# A nanobody against an antitoxin SocA-like Panacea domain protein

## The starting complex

The starting design was a 117-residue nanobody set against an antitoxin SocA-like Panacea domain-containing protein from Lactobacillaceae. All structures and binding effects described here were computed, not measured.

Target: MFSNDDVLKEYLIENGNQYSDSVKEKIKAYLGGRKAVLGISSEQPKFKAVQLANWFRVNNYFARQFDYNVDPITQMQVVKLLYFAYGRFLVKSKKRLFSSPILHLQYGPVVEEVHQQFRGMVVLDPDKPDKQAFEDYNLVSSDAEINDLLQKIDEDYSDYTASGLSRITHRAGSPWSMTEKGKPIKDQLIFDQFTKTEE

Starting nanobody: EVQLVESGGGLVQPGGSLRLSCVGSGRFSSPFAVGWYRQAPGQEPEFLARISRRGYTKYADSVKGRFTISRDLAKSTVYLQMDYLKPEDTAVYYCNAYTGGFGGSAWGQGTQVTVSS

Predicted starting complex, target first:
């Protein structure tokens, strides 16, 4: 049975050149201190966090084709939607949705891989997403369990502004509030929080 | 497998009403939009109404004021309420759902509406 450290080591090998030295040190400390979450599979996630982000980008684009009241999605909306998806999947399916760390940043939990990919961008797709985003959308959509999860997350949260999502994640006792600034949010905290909300 | 199912068609007198239903399953249980179309024999399909996932509606001028599209998200169902029906409304009525992913869209099998004395 694979350890949680094996999953995170593979993530760093695959993605380490994207990170600053400071971020790399925080991820290494997380790996060294990470403990197995009880009842959670060590199975590697099917998709990278960026592929799941691309699902939300393309989903938003398609929604905008039929509803002019839908605004183009922002980076901060995407990273928070991914946080909620991660927590819900962790509880419901007993598996990790993606390998990227989720960090405590000033404006809430942030999926590091996605934040790095879209660094400097606020609105992700004022026009049409790129070809890679559509390919990832189609691939992720082909997995019924994950597609259903992401559709539910979109239904529950897509009408919130980034500030609205921040208020939800900043509540006292939340995983974000219990994590030191700049540090990865532990899976156990996320699991415990989403266990309460999924009941 | 059947992904969209229309129902509620039938025979009705002029001035009468019918409510059509379109039930989606699988990946069509929560589409980006659902539209209603109709086709009379020997004619091209005519757009009637569309409702987006978030409730934005659009109607063809030919049916504004007589037809109302609505949805029940819990039942994955979109309705077309048709009032003040006329003989020229006689057609097979189809729903169409847009998902944006693989396949893009789907059509139901159609339901016959006949407006006659």
């Amino acid at each position: 049975m694979f350890s949680n450290d094996d999953v995170l080591k593979e993530y760093l090998i695959e993605n380490g050149n994207q990170y600053s030295d400071s971020v790399k040190e925080k991820i290494k400390a997380y790996l060294g201190g990470r403990k197995a979450v009880l009842g959670i599979s060590s199975e590697q996630p099917k998709f990278k966090a960026v592929q799941l982000a691309n699902w939300f980008r393309v989903n938003n684009y398609f929604a905008r084709q039929f509803d002019y009241n839908v605004d183009p999605i922002t980076q901060m909306q995407v990273v928070k939607l991914l946080y909620f998806a991660y927590g819900r999947f962790l509880v419901k399916s007993k598996k990790r949705l993606f390998s990227s760390p989720i960090l405590h940043l000033q404006y809430g939990p942030v999926v590091e891989e996605v934040h790095q990919q879209f660094r400097g961008m606020v609105v992700l797709d004022p026009d049409k997403p790129d070809k890679q985003a559509f390919e990832d959308y189609n691939l992720v959509s082909s997995d019924a369990e994950i597609n259903d999860l992401l559709q539910k997350i979109d239904e529950d949260y897509s009408d919130y502004t980034a500030s609205g999502l921040s208020r939800i994640t900043h509540r006292a006792g939340s995983p974000w509030s219990m994590t030191e600034k700049g540090k990865p949010i532990k899976d156990q905290l996320i699991f415990d929080q989403f266990t309460k909300t999924e009941e | 497998e059947v992904q969209l199912v229309e129902s509620g068609g039938g025979l009705v007198q002029p001035g009468g009403s019918l409510r059509l239903s379109c039930v989606g399953s699988g990946r069509f249980s929560s589409p980006f939009a659902v539209g209603w179309y109709r086709q009379a024999p020997g004619q091209e399909p005519e757009f009637l109404a569309r409702i987006s996932r978030r409730g934005y509606t659009k109607y063809a001028d030919s049916v504004k004021g007589r037809f109302t599209i609505s949805r029940d998200l819990a039942k994955s169902t979109v309705y077309l309420q048709m009032d003040y029906l006329k003989p020229e409304d006689t057609a097979v009525y189809y729903c169409n759902a847009y998902t944006g992913g693989f396949g893009g869209s789907a059509w139901g099998q159609g339901t016959q509406v006949t407006v006659s004395s």

Numbering runs sequentially along each chain, without an antibody scheme. The binder's F32 in CDR1 lay against a target helix bearing N59, F62, A63 and F66. Binder residues A33, R50, S52 and Y98 also gathered around F66, while Y56 rested on the target's D67–Y68 loop. The binder's S30, R53 and R54 met the acidic target residues E155, D154 and D159, respectively, and its T99 backbone hydrogen-bonded to target Y137.

Each variant was built on and compared with the template, the best design up to that point.

## The acidic patch and the CDR3 flank

S30M+R53Y+R54W was predicted to diminish binding sharply. No reliable pose emerged. In CDR1, S30 had hydrogen-bonded to target E155, and in CDR2 the two arginines had formed salt bridges to target D154 and D159. Bulky neutral side chains probably served these carboxylates poorly, though no single replacement could be blamed.

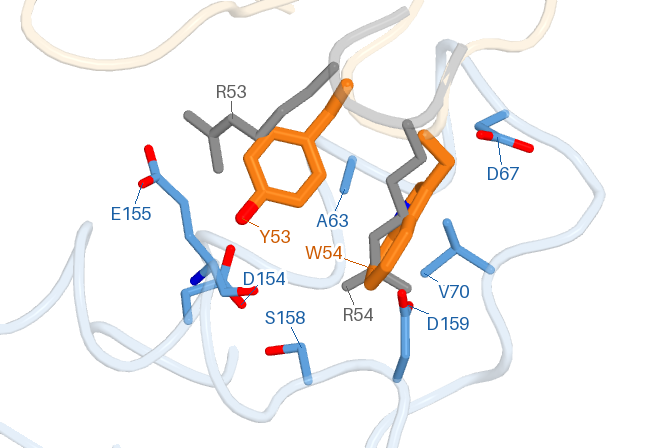
R53Y and R54W laid onto the template's pose near target D154 and D159, with old side chains gray, new ones orange and target residues blue. The close-ups each come from a single predicted structure, whose polar contacts are dashed; some don't hold up in repeat predictions, and the text doesn't count them.

G103F, in CDR3, was predicted to boost binding, and it became the template. Neither the glycine nor the phenylalanine held a steady target contact. Elsewhere, the binder's R54 gained packing and a backbone hydrogen bond with target D67, and its F102 backbone bonded to target N138. Replacing a flexible glycine may have helped indirectly by restricting the loop.

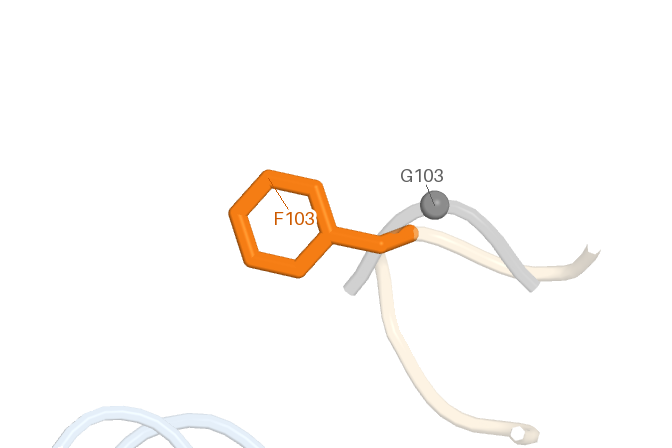
G103F, with no target residue close enough to be drawn.

## The helix around target F66

F32Y+Y98F was also predicted to boost binding and was carried forward. Y32 kept the phenylalanine's packing on target N59, F62, A63 and F66 while adding hydrogen bonds to N59 and Y137. In CDR3, F98 packed on target F62 and F66 just as the tyrosine had. The new hydroxyl at 32, finding polar partners beside a hydrophobic patch, was a plausible cause, but the replacements were not tested apart.

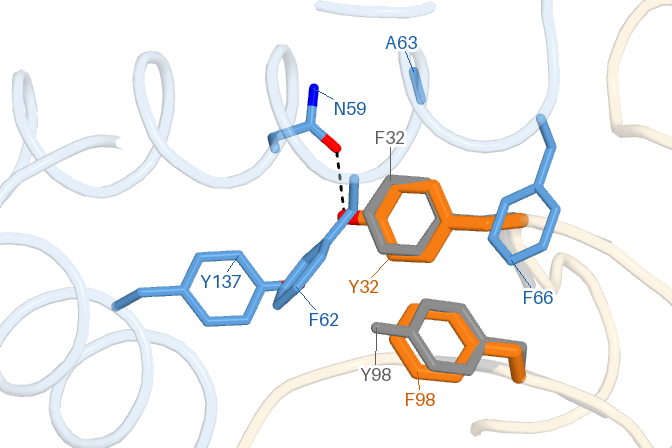
F32Y and Y98F with target N59, F62, A63, F66 and Y137.

With Y56S+F98G, predicted binding was greatly diminished. The variant could not be placed with confidence. Y56 in CDR2 had packed on target D67 and N69 and hydrogen-bonded to N69, while F98 had covered target F62 and F66. Serine has little reach and glycine no side chain, so both surfaces were probably left exposed.

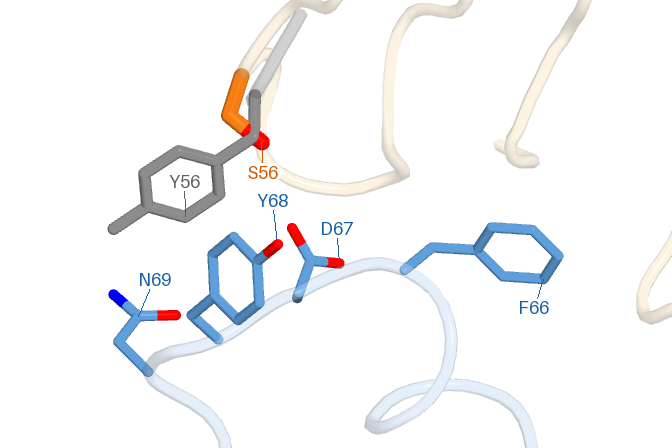
Y56S laid onto the template's pose beside target F66, D67, Y68 and N69.

Y32R+R50T+G55Y was predicted to diminish binding severely. It too lacked a dependable pose. The replacements put a charge where Y32 had met the target's hydrophobic patch, shortened the CDR2 side chain lying on target F66, and added bulk where G55 had only grazed target D67. Any of these could have been responsible.

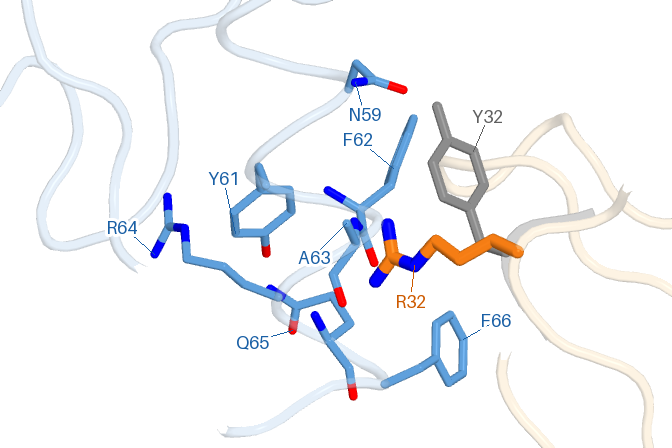
Y32R laid onto the template's pose among target N59, F62, A63 and F66.

## Target N138 and the D67 loop

F102E, in CDR3, left predicted binding about the same and was not retained. The glutamate kept the backbone hydrogen bond to target N138 and added packing there, while the binder's R53 bonded to target N59. A main-chain bond needs no particular side chain, which may explain why a charge could stand in for a ring.

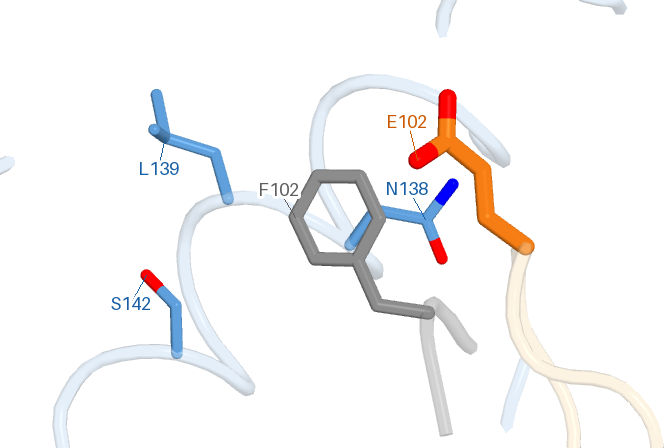
F102E near target N138, L139 and S142.

R50N+S52N+R54H+G100R was predicted to diminish binding greatly. The modelled pose became uncertain. In CDR2, R50 and S52 had packed on target F66, and S52 had bonded to D67. R54 had lain along target D67, N69 and V70 and paired with D159, a role that the shorter, mostly neutral histidine would struggle to fill. In CDR3, arginine replaced a glycine that just brushed target F62 and Y137. The individual costs remained unresolved.

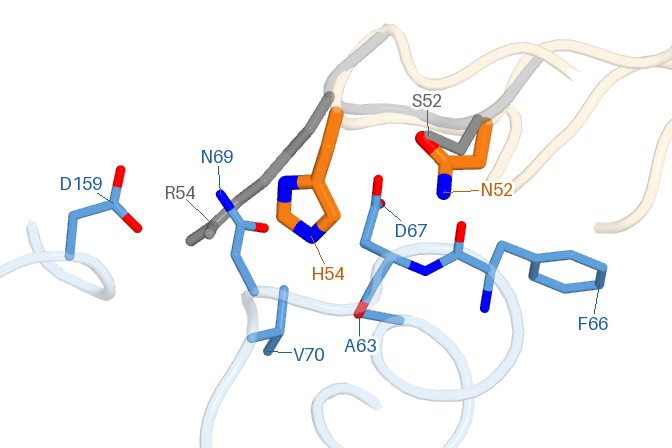
S52N and R54H laid onto the template's pose near target F66, D67, N69, V70 and D159.

F102Y made no appreciable difference to predicted binding, and the template stood. Like glutamate, tyrosine preserved the backbone bond to target N138 and packed against it. The binder's R53 gained a hydrogen bond to target N59, while its R54 lost one to N69. The added hydroxyl had no evident partner.

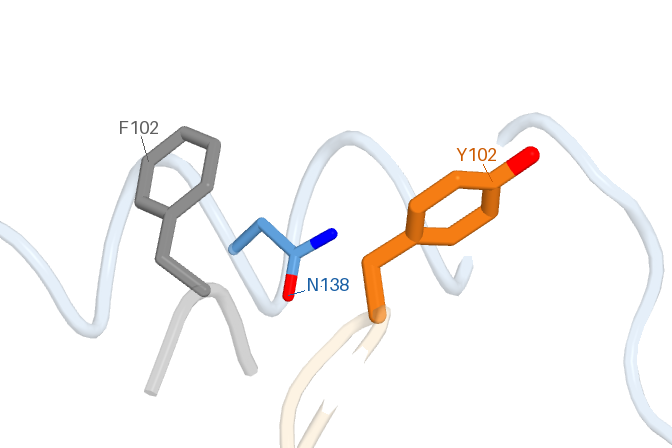
F102Y beside target N138, with the old binder laid onto the new pose.

## The CDR1 and CDR3 margins

S30R was predicted to boost binding and entered the template. The CDR1 serine had by then been only in glancing contact with target E155. Arginine packed on E155 and formed a salt bridge with D154, suggesting that length and positive charge suited this acidic helix.

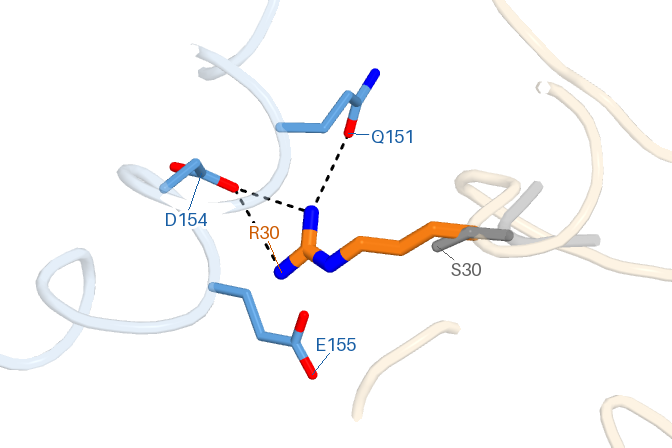
S30R with target Q151, D154 and E155.

A boost in binding was predicted for S29R+T99L+F102Y+S105D, and all four replacements were kept. In CDR1, R29 came just within reach of target N147, where serine had made no steady contact. In CDR3, L99 skimmed target Y137 as threonine had, and position 105 stayed clear of the target. Y102 retained packing on target N138 but lost the backbone bond, and the binder's R54 gave up contacts with target D67 and N69. These contacts did not explain the gain.

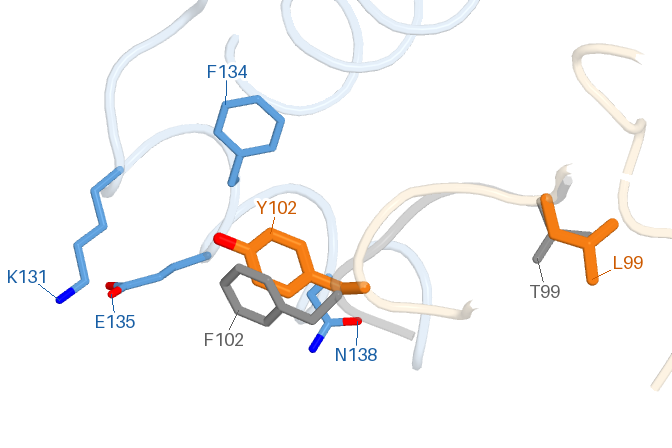
T99L and F102Y near target K131, F134, E135 and N138.

R53Y+Y102T left predicted binding essentially unchanged and was set aside. Y53 traded the arginine's salt bridge with target D154 for a hydrogen bond, lost bonds to N59 and Q151, and packed on A63. T102 restored the backbone bond to target N138. The binder's Y32 lost packing on target A63, and its S52 lost the bond to D67. However, R30 picked up target N59 and Q151, perhaps covering for the missing arginine.

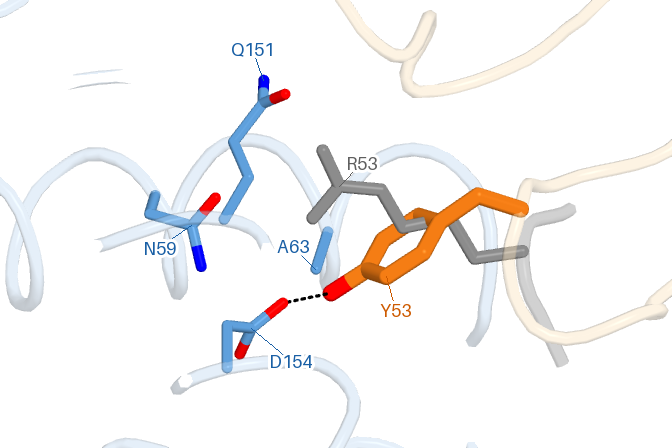
R53Y among target N59, A63, Q151 and D154.

L99S was predicted to diminish binding, so leucine stayed. Serine made a backbone hydrogen bond to target Y137, which leucine had scarcely touched, and the binder's R54 regained packing on target D67. The contacts thus failed to account for the loss. A larger side chain may have supported the shape of CDR3.

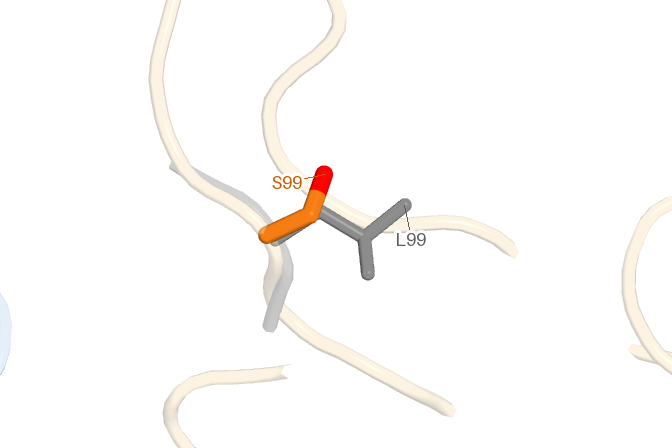
L99S, with no target residue near enough to be drawn.

For G101A+Y102R+F103Y, the prediction was greatly diminished binding. No convincing pose was found. Within CDR3, G101 had lightly touched target F62, Y102 had packed on N138, and F103 had grazed S141. Losing such modest contacts hardly explained the result, and a change in loop shape was one possibility.

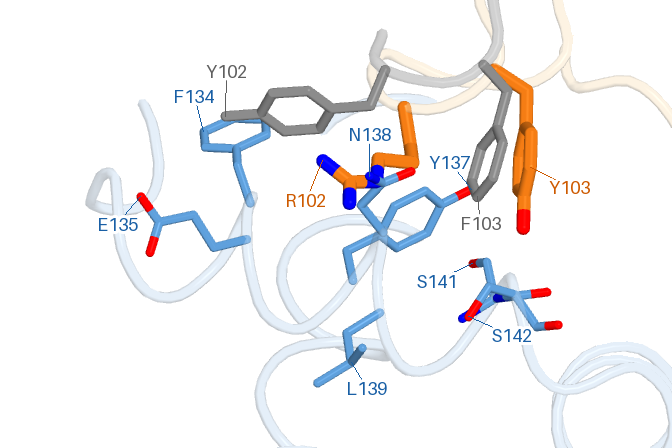
Y102R and F103Y laid onto the template's pose near target Y137, N138, S141 and S142.

## Position 56 and the CDR3 loop

Y56D alone was predicted to diminish binding sharply. The complex lost its well-defined pose. The CDR2 tyrosine had packed on target D67 and Y68, and aspartate both removed that ring and brought a negative charge next to D67, probably causing repulsion.

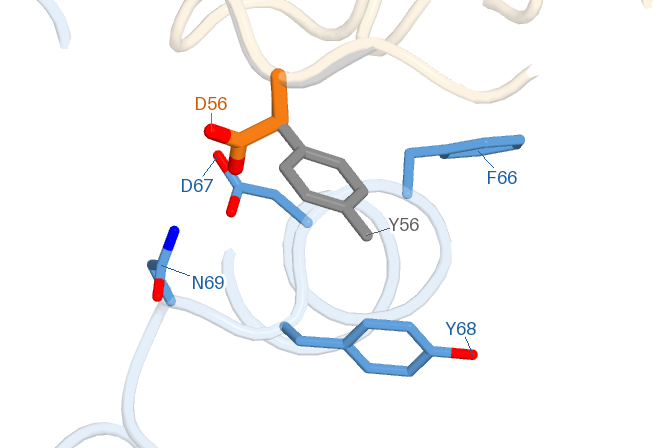
Y56D laid onto the template's pose beside target F66, D67, Y68 and N69.

G100D+G101R was predicted to diminish binding by a wide margin. D100 packed on target Y137 and R101 on F62, where the glycines had made only faint contact, so the added packing gave no explanation. Burying charges against aromatic rings, or losing the backbone angles that glycine permits, may have outweighed it.

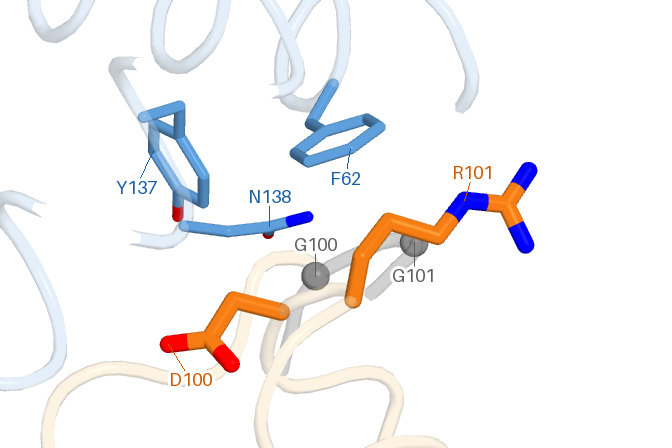
G100D and G101R with target F62, Y137 and N138.

Y56N+Y102N+F103W was predicted to boost binding and became the template. N56 gave up the tyrosine's packing on target D67, kept that on Y68, and hydrogen-bonded to D67, Y68 and N69. Asparagine resembles aspartate in size but is neutral and can donate hydrogen bonds, which probably suited this loop. N102 added backbone and side-chain bonds to its packing on target N138. W103 spread across target N138, S141 and S142, where phenylalanine had only brushed S141.

Elsewhere, the binder's R29 bonded to the target's S141 backbone, R30 formed a salt bridge with E155, and the R54 backbone bonded to D67 again. Credit could not be divided among the replacements.

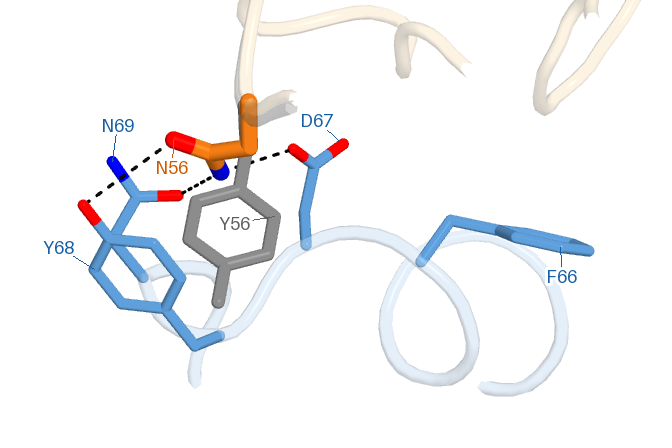
Y56N with target F66, D67, Y68 and N69.

## Position 32 and its surroundings

Y32G+R50I+N56D+L99I was predicted to diminish binding drastically. Its placement on the target was unreliable. It removed the Y32 ring, replaced the arginine lying on target F66, and again put aspartate beside target D67. It also reshaped residue 99, which was in marginal contact with target Y137. The changes at 32 and 56 seemed the likeliest liabilities.

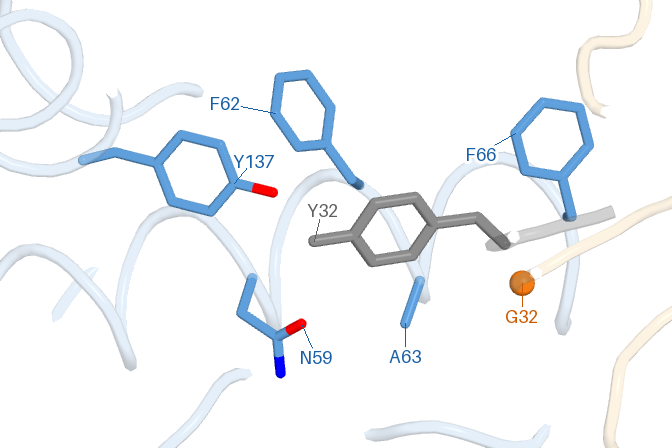
Y32G laid onto the template's pose near target N59, F62, A63, F66 and Y137.

Y32S by itself was predicted to diminish binding greatly. Again no trustworthy pose resulted. Serine retained a hydroxyl but presumably could neither cover target F62, A63 and F66 nor span N59 and Y137. The ring therefore appeared central, consistent with phenylalanine having also served here.

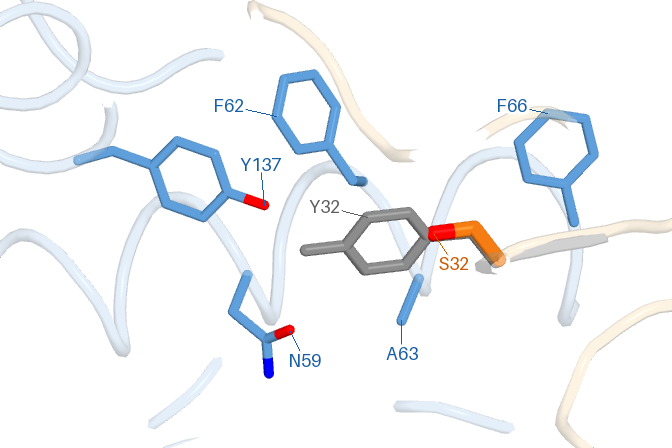
Y32S laid onto the template's pose near target N59, F62, A63, F66 and Y137.

## The assembled interface

The best design overall was the template produced by Y56N+Y102N+F103W. Relative to the start, it carried S29R+S30R+F32Y+Y56N+Y98F+T99L+F102N+G103W+S105D. Together these were predicted to boost binding greatly, and the interface was modelled with confidence.

Final nanobody: EVQLVESGGGLVQPGGSLRLSCVGSGRFRRPYAVGWYRQAPGQEPEFLARISRRGNTKYADSVKGRFTISRDLAKSTVYLQMDYLKPEDTAVYYCNAFLGGNWGDAWGQGTQVTVSS

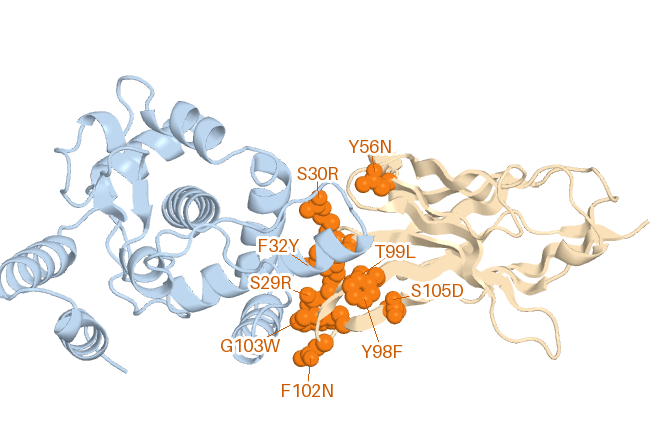
The final complex, with the target pale blue, the binder pale orange and side chains that differ from the start shown as orange spheres.

## What the target wants from a binder

The predictions favored aromatic cover for target F62 and F66, supplied by binder positions 32 and 98 with support from A33, R50 and S52. Tyrosine at 32 also reached target N59 and Y137. The target's acidic D154, E155 and D159 were well matched by arginines at 30, 53 and 54, although tyrosine at 53 was tolerated in a variant with R30 and T102.

Position 56 was suited by a neutral residue able to engage the target's D67–N69 loop, either tyrosine or asparagine. Near target N138, position 102 accepted varied side chains, and the best design paired asparagine there with a broad tryptophan at 103. Leucine was preferred to serine at 99.

The predictions argued against a small side chain at 32, a negative charge at 56, and charged replacements for the glycine pair at 100 and 101. Every variant that replaced R50, R54 or F98 also fared badly, though always alongside other changes, so these residues were prudent to keep.